# Redesigning a nanobody against a lasso peptide B2 protein

The target was the lasso peptide biosynthesis B2 protein from Halorubrum sp. Atlit-26R.

Target sequence: MNIWTDTERGAPGGREAIREYVDAVGDADPEINAIIERGAWRDTSPPADDVEAIGELAEAVGRTPRRCYRNAREVAGAAGRDDVRYVEGIAVPPTVPVATKHAWVEVDGSVVEVTWEDTPVPGEGTAYYGVPIELDTVLETVNDRGTDGPVITEVDR

Starting nanobody, numbered sequentially along the chain: QVQLQESGGGLVQAGGSLRLSCAASGNNIDLDFFGWYRQAPGKEREFVAGIIEVITVYADSVKGRFTISRDNAKNTVYLQMNSLKPEDTAVYYCAAAEFDDTPLYWGQGTQVTVSS

All structures and outcomes here were computed rather than measured, and real binding may differ.

1. The first mutant changed tyrosine 58 to proline in the nanobody's CDR2, and its predicted binding was on par with the starting design's. Both side chains only grazed the target's Glu20, so there was probably little to lose. Over in CDR3, Phe99 moved from the target's Arg66 to its Pro93, Val96 and Thr100, while Asp101 let go of the target's Trp116. The change was not kept.

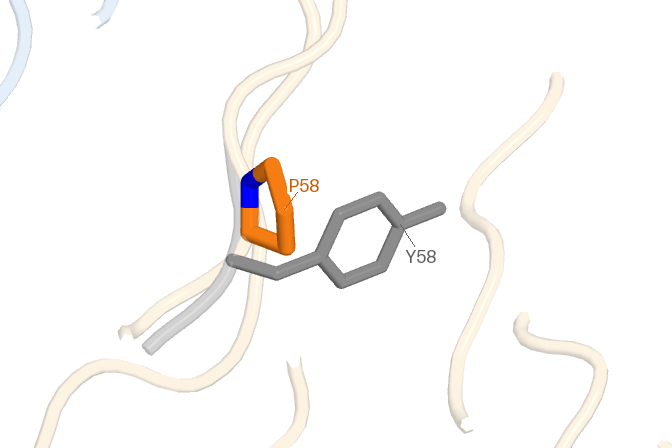
Tyrosine 58 to proline, with the old side chain gray, the new one orange, and no target residue near enough to appear in blue. In every panel, a dashed line is a polar contact in that particular model; the text goes by what most predictions agree on, which may be fewer bonds.

2. According to the model, changing leucine 104 to isoleucine in CDR3 likely enhanced binding. Either isomer just brushed the target's Thr95 and Val96. Phe99 and Asp101 rearranged as they had in mutant 1, where nothing was gained, so the contacts leave the improvement unexplained. This became the best design so far.

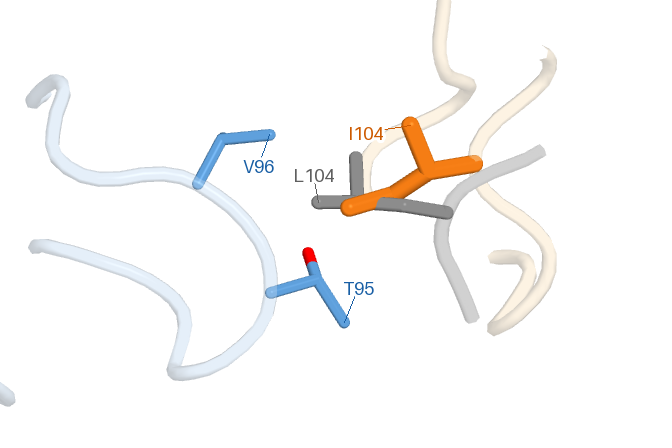
Leucine 104 to isoleucine, beside the target's Thr95 and Val96.

3. Computationally, the nanobody carrying phenylalanine 99 to tyrosine and threonine 102 to proline, both in CDR3, bound less well than the best design so far. Phe99 had nestled among the target's Pro93, Val96, Val98, Thr100 and Trp116, a largely nonpolar patch, and Thr102 had rested on the target's Asp118. The mutant could not be placed reliably, and either change might have been responsible. Both were dropped.

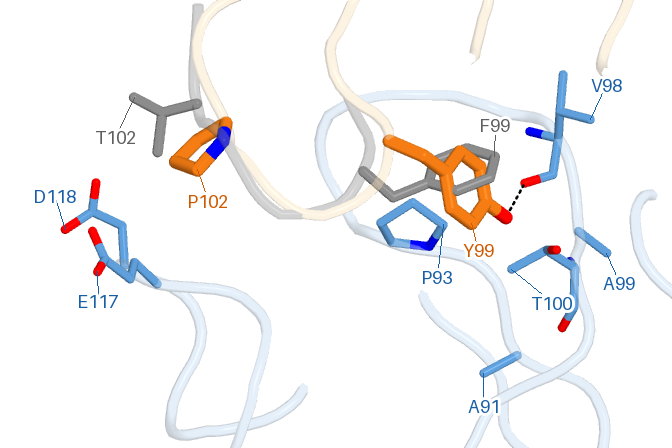
Phenylalanine 99 to tyrosine and threonine 102 to proline, with target residues including Pro93, Val98, Thr100 and Asp118.

4. Next came valine 54 to isoleucine in CDR2, together with threonine 102 to proline, and predicted binding was far weaker than for the best design so far. Val54 had made no lasting contact with the target, whereas Thr102 had leaned on its Asp118. No dependable pose emerged, and the pair was discarded. The proline shared with mutant 3 was a suspect, though it had not been isolated.

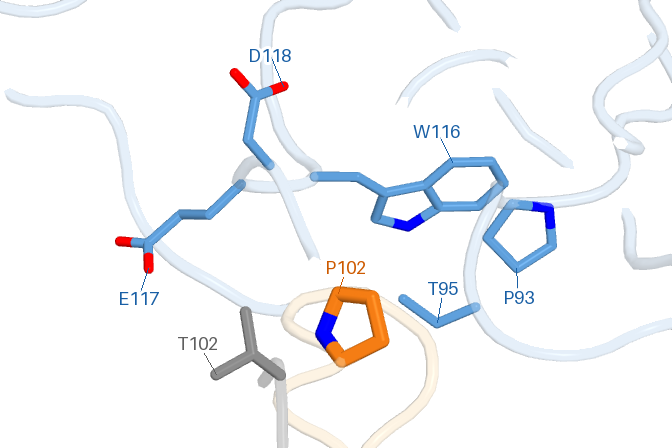
Threonine 102 to proline, near the target's Pro93, Thr95, Trp116, Glu117 and Asp118.

5. Changing aspartate 100 to glycine in CDR3 likely diminished binding, going by the model. The aspartate had lain against the target's Pro65, Arg66 and Trp116, hydrogen bonding to the Arg66 backbone and to Trp116. Glycine has no side chain to offer and makes a loop more flexible, which may be why the mutant found no settled pose. Asp100 stayed.

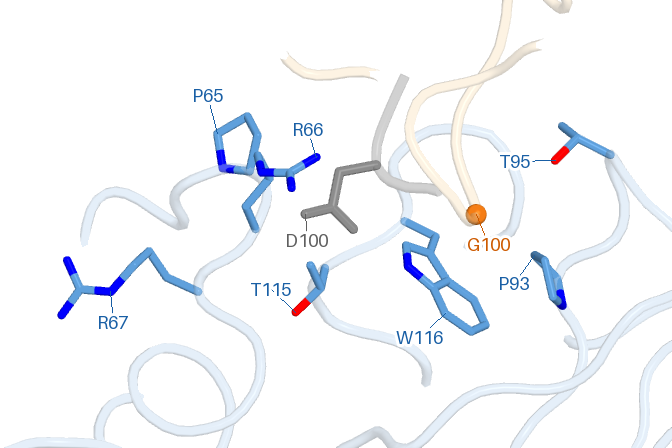
Aspartate 100 to glycine, laid onto the earlier design's pose, with target residues including Pro65, Arg66 and Trp116.

6. With threonine 102 to proline alone, the nanobody's computed binding compared unfavorably with the best design so far. Where threonine had touched the target's Asp118, the proline version had no trustworthy placement. Proline removes a hydroxyl and restricts the backbone, which this version of CDR3 may have tolerated poorly. It was set aside, and its cost could account for mutant 3 without implicating the tyrosine.

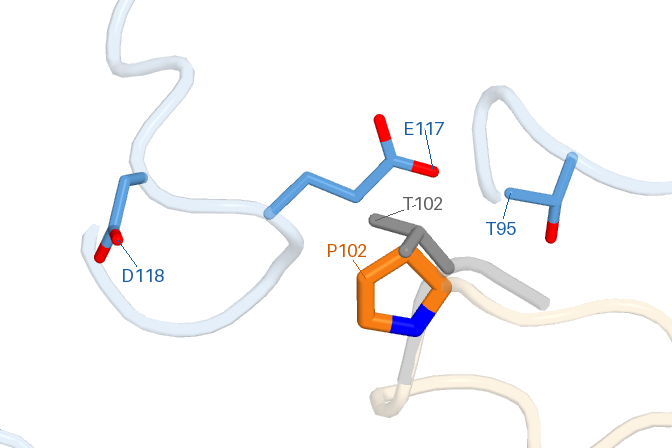
Threonine 102 to proline, beside the target's Thr95, Glu117 and Asp118.

7. The isoleucine 55 to histidine mutant, in CDR2, had weaker predicted binding than the best design so far. Isoleucine had sat against the target's Tyr21 and Val25, while histidine rested on Ala24 instead. The nanobody's Phe47 also lost the target's Val98, and Val57 lost its Glu20. Relief of a like-charge approach between the nanobody's Asp60 and that glutamate did not make up the difference. This nonpolar helical surface seemed to prefer an aliphatic side chain to a polar ring, and Ile55 was retained.

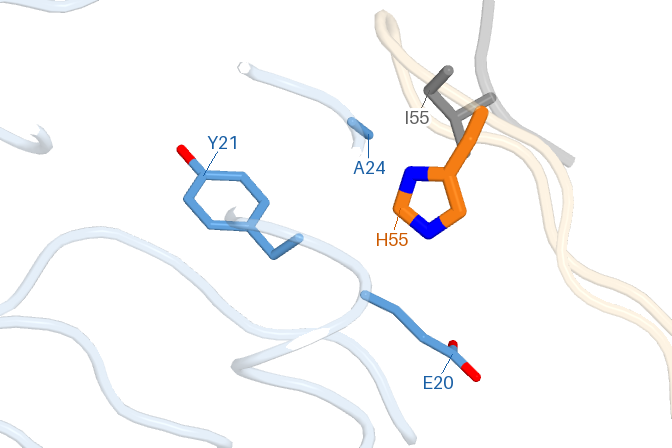
Isoleucine 55 to histidine, with the old binder laid onto the new pose beside the target's Glu20, Tyr21 and Ala24.

8. The model suggested that glutamate 98 to leucine with aspartate 100 to serine, both in CDR3, likely made little difference to binding. Serine gave up the aspartate's hydrogen bonds and only skimmed the target's Trp116. Leucine, however, settled against the target's Arg66, which Glu98 had scarcely reached. The nanobody's Ile104 also gained contact with the target's Thr95, while Val57 left its Glu20. New packing may have offset the lost polar contacts. Neither change was carried forward.

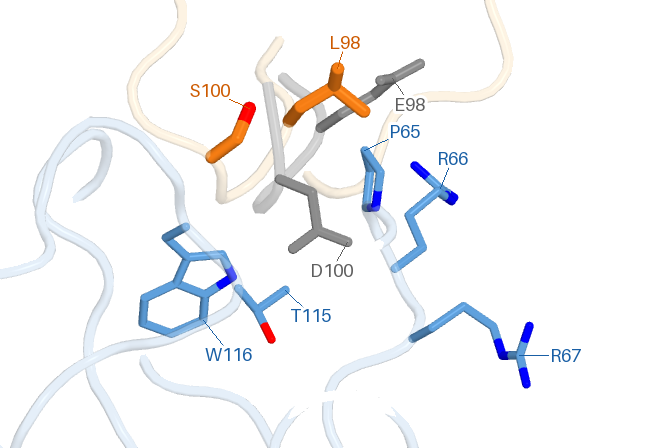
Glutamate 98 to leucine and aspartate 100 to serine, with target residues including Pro65, Arg66 and Trp116.

9. In the calculations, the nanobody combining phenylalanine 33 to leucine, isoleucine 55 to valine, aspartate 100 to glutamate and isoleucine 104 to leucine bound far less well than the best design so far. Phe33, in CDR1, had covered the target's Val96 and Val98, and Ile55 its Tyr21 and Val25. Shrinking both while lengthening the hydrogen-bonding Asp100 plausibly disturbed several footholds at once, whereas position 104 had been marginal. With no reliable pose, no single change could be blamed, and all were dropped.

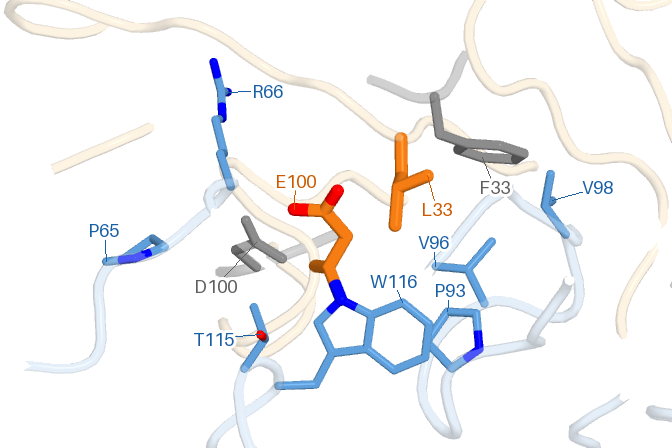
Aspartate 100 to glutamate and phenylalanine 33 to leucine, with target residues including Arg66, Val96, Val98 and Trp116.

10. For aspartate 100 to arginine, predicted binding was weaker than that of the best design so far. A short acid that had hydrogen bonded to the target's Trp116 and Arg66 backbone gave way to a long, positive side chain, and the model could not dock the result with confidence. Lost bonds, crowding and repulsion from Arg66 could all have contributed. The aspartate again remained.

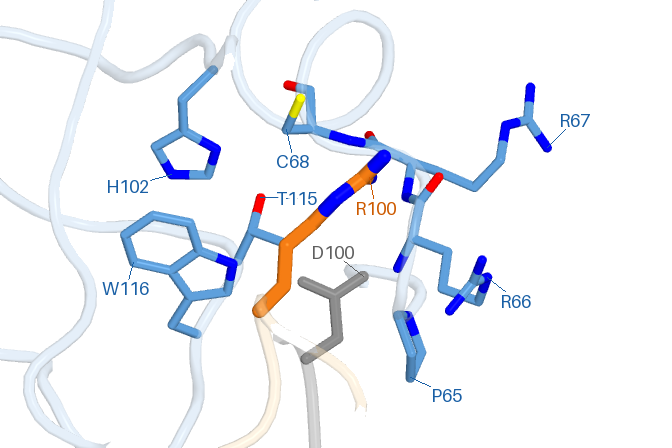
Aspartate 100 to arginine, laid onto the earlier design's pose, with target residues including Arg66, Arg67, His102 and Trp116.

11. Isoleucine 52 to lysine in CDR2, paired with phenylalanine 99 to tyrosine, likely strengthened binding in the model, and the pose shifted. Lysine, whose long stem is nonpolar, kept isoleucine's contact with the target's Val98. Tyr99 left the patch around the target's Pro93 to lie against its Arg66, a common partner for aromatic rings. The nanobody's Asp100 gained the target's Pro93 and a backbone hydrogen bond to Thr95, and Phe33 reached the target's Pro97. In exchange, Asp32 lost its salt bridge to Arg66 and Phe47 left Val98. The pair shared the credit and gave the new best design so far.

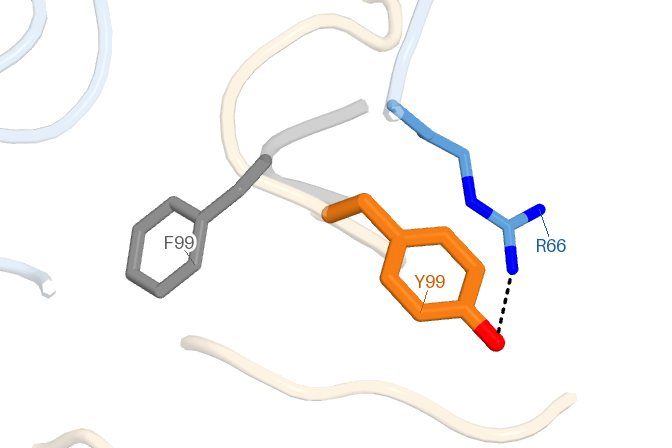
Phenylalanine 99 to tyrosine, with the old binder laid onto the new pose beside the target's Arg66.

12. Computationally, the mutant with lysine 52 to leucine and aspartate 100 to glycine bound much less favorably than the best design so far. Leucine still met the target's Val98, but glycine barely reached its Pro93 and Trp116, losing the aspartate's contact with Thr100 and backbone bond to Thr95. The pose moved, separating the nanobody's Phe33 from the target's Pro97 and Tyr99 from Arg66. Mutant 5 made glycine the likelier culprit, though removing the lysine may have mattered too. Neither change was kept.

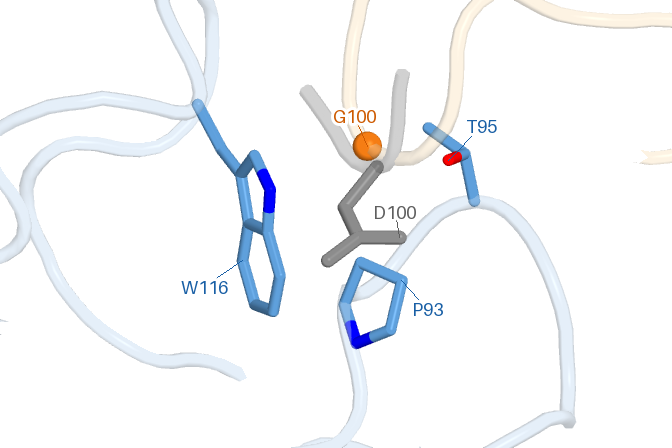
Aspartate 100 to glycine, with the old binder laid onto the new pose near the target's Pro93, Thr95 and Trp116.

13. Isoleucine 55 to tryptophan came with alanine 97 to methionine in CDR3, and binding was predicted to be far weaker than for the best design so far. Ile55 had fitted against the target's Tyr21 and Ala24, while Ala97 had only brushed its Val96. Both replacements were much bulkier and may have lacked room, although no convincing pose was available to show it. The pair was discarded.

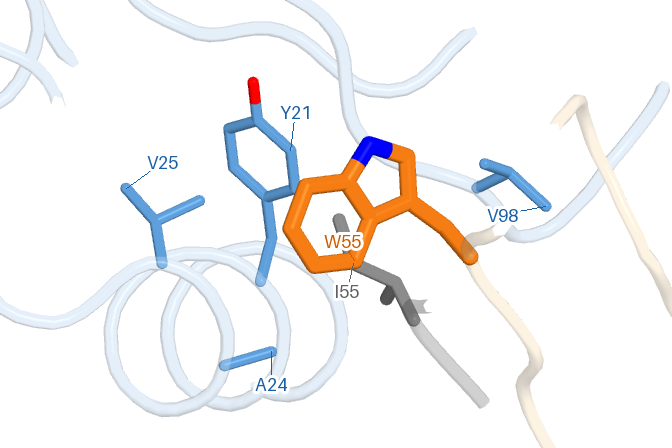
Isoleucine 55 to tryptophan, beside the target's Tyr21, Ala24, Val25 and Val98.

14. By the model's account, threonine 102 to proline with proline 103 to asparagine likely improved binding. Neither old CDR3 residue had held a steady contact. In a shifted pose, Pro102 lay against the target's Trp116 and made a backbone hydrogen bond to its Thr95, while Asn103 grazed Asp118. The framework's Tyr37 bonded to the Thr95 backbone, and the nanobody's Glu98 formed a salt bridge with the target's Arg66. Meanwhile, Lys63 lost its salt bridge to the target's Glu20, Tyr99 left Arg66, and Asp100 left Pro93.

Earlier mutants with Pro102 had all retained Pro103, so moving the proline may have suited the loop better than doubling it. The Lys52 and Tyr99 background could also have helped. This became the best design so far.

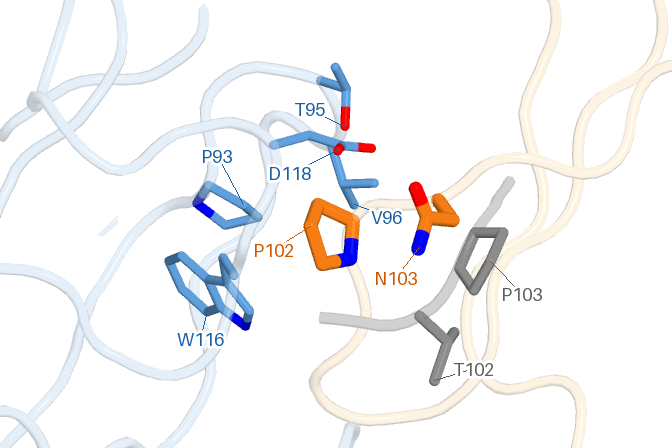
Threonine 102 to proline and proline 103 to asparagine, with the old binder laid onto the new pose near target residues including Thr95, Trp116 and Asp118.

15. The nanobody carrying asparagine 28 to threonine and leucine 31 to valine in CDR1, glutamate 53 to aspartate in CDR2, and isoleucine 104 to leucine had more favorable computed binding than the best design so far. Positions 28, 31 and 53 had no steady target contact before or after, and Leu104 touched the target's Thr95 and Val96 more lightly than isoleucine had. Around the target's Arg66, the nanobody's Asp30 gained a salt bridge, Asp101 lost one, and Tyr99 returned. The benefit may have been indirect and could not be assigned to any one change. All four were carried forward.

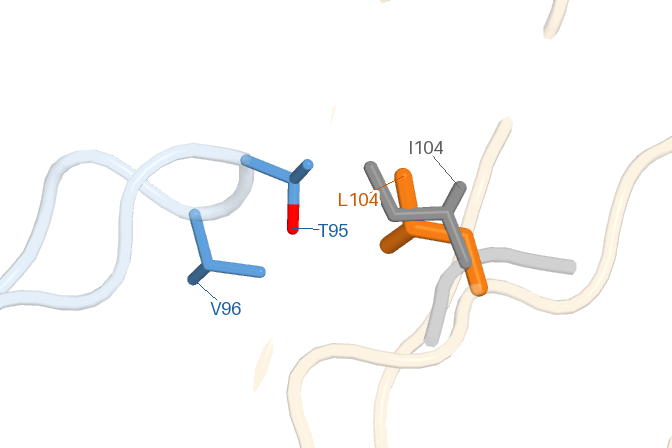
Isoleucine 104 to leucine, beside the target's Thr95 and Val96.

16. Valine 54 to isoleucine, alone this time, gave predicted binding level with the best design so far. Both side chains merely skimmed the target's Ala24, so the extra carbon apparently found nothing useful to do. The steep drop in mutant 4 was not repeated in this background. Val54 stayed.

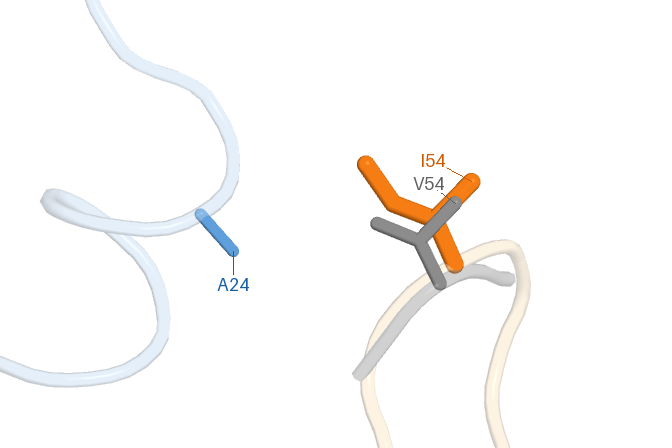
Valine 54 to isoleucine, next to the target's Ala24.

17. The model indicated that aspartate 30 to glutamate, valine 54 to leucine, tyrosine 99 to asparagine and leucine 104 to glutamate together likely reduced binding sharply. Despite keeping the charge, Glu30 lost the salt bridge to the target's Arg66, though Asn99 still touched that arginine. Leu54 and Glu104 lost their predecessors' light contacts with the target's Ala24 and with its Thr95 and Val96, respectively. The nanobody's Glu98 no longer lay against Arg66, and Asp100 lost hydrogen bonds to the target's His102 and Trp116. The damage was too widespread to pin on one change, and none was kept.

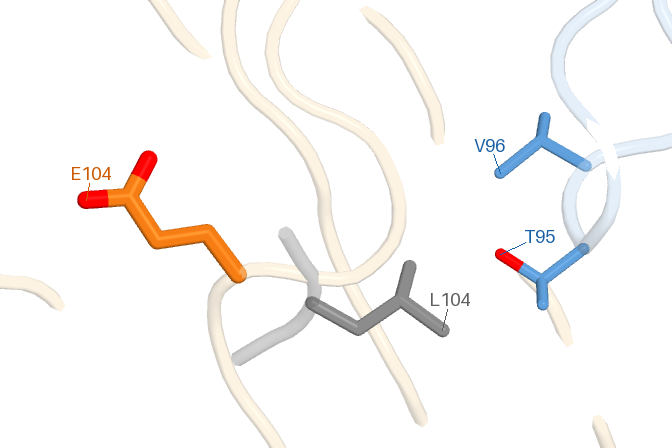
Leucine 104 to glutamate, near the target's Thr95 and Val96.

The best design overall was mutant 15, predicted to bind far better than the start, with a moderately confident interface. It carried Thr28, Val31, Lys52, Asp53, Tyr99, Pro102 and Asn103, with position 104 back at its original leucine.

Final sequence: QVQLQESGGGLVQAGGSLRLSCAASGNTIDVDFFGWYRQAPGKEREFVAGIKDVITVYADSVKGRFTISRDNAKNTVYLQMNSLKPEDTAVYYCAAAEYDDPNLYWGQGTQVTVSS

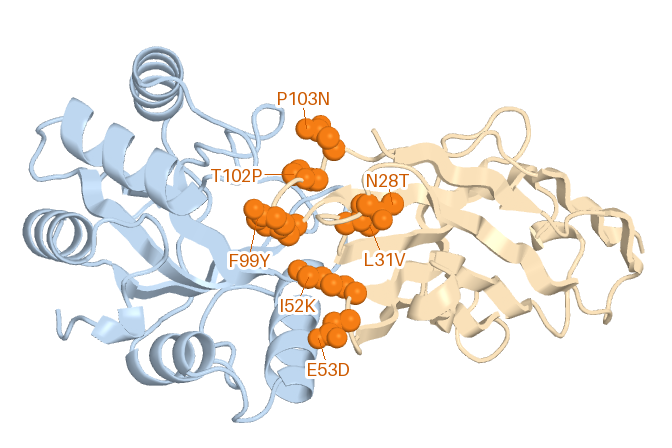
The whole final complex, with the target pale blue, the binder pale orange, and side chains that differ from the start as orange spheres.

For this target, the predictions favored surrounding its Arg66 with acidic and aromatic side chains, supplied by the nanobody's Asp30, Glu98, Tyr99 and Asp101. They also favored a short acid at nanobody position 100, which finished against the target's Cys68, hydrogen bonded to its His102 and Trp116. Proline at 102, followed by asparagine, fitted against the target's Pro93 and Trp116 and joined Tyr37 in hydrogen bonding to the target's Thr95.

The target's Val96, Pro97 and Val98 called for nonpolar cover, provided by the nanobody's Phe33, Phe47, Val57 and the stem of Lys52, which also hydrogen bonded to the target's Thr100 and Ala99 backbone. The helix bearing the target's Tyr21 and Ala24 was best served by a medium-sized aliphatic residue, isoleucine, at nanobody position 55.

The predictions argued against glycine or arginine at nanobody position 100, histidine at 55, and consecutive prolines at 102 and 103. Extra bulk at 55 and 97, or an acid at 104, looked risky but appeared only alongside other changes. Positions 54 and 58 offered no predicted gain from the changes tried.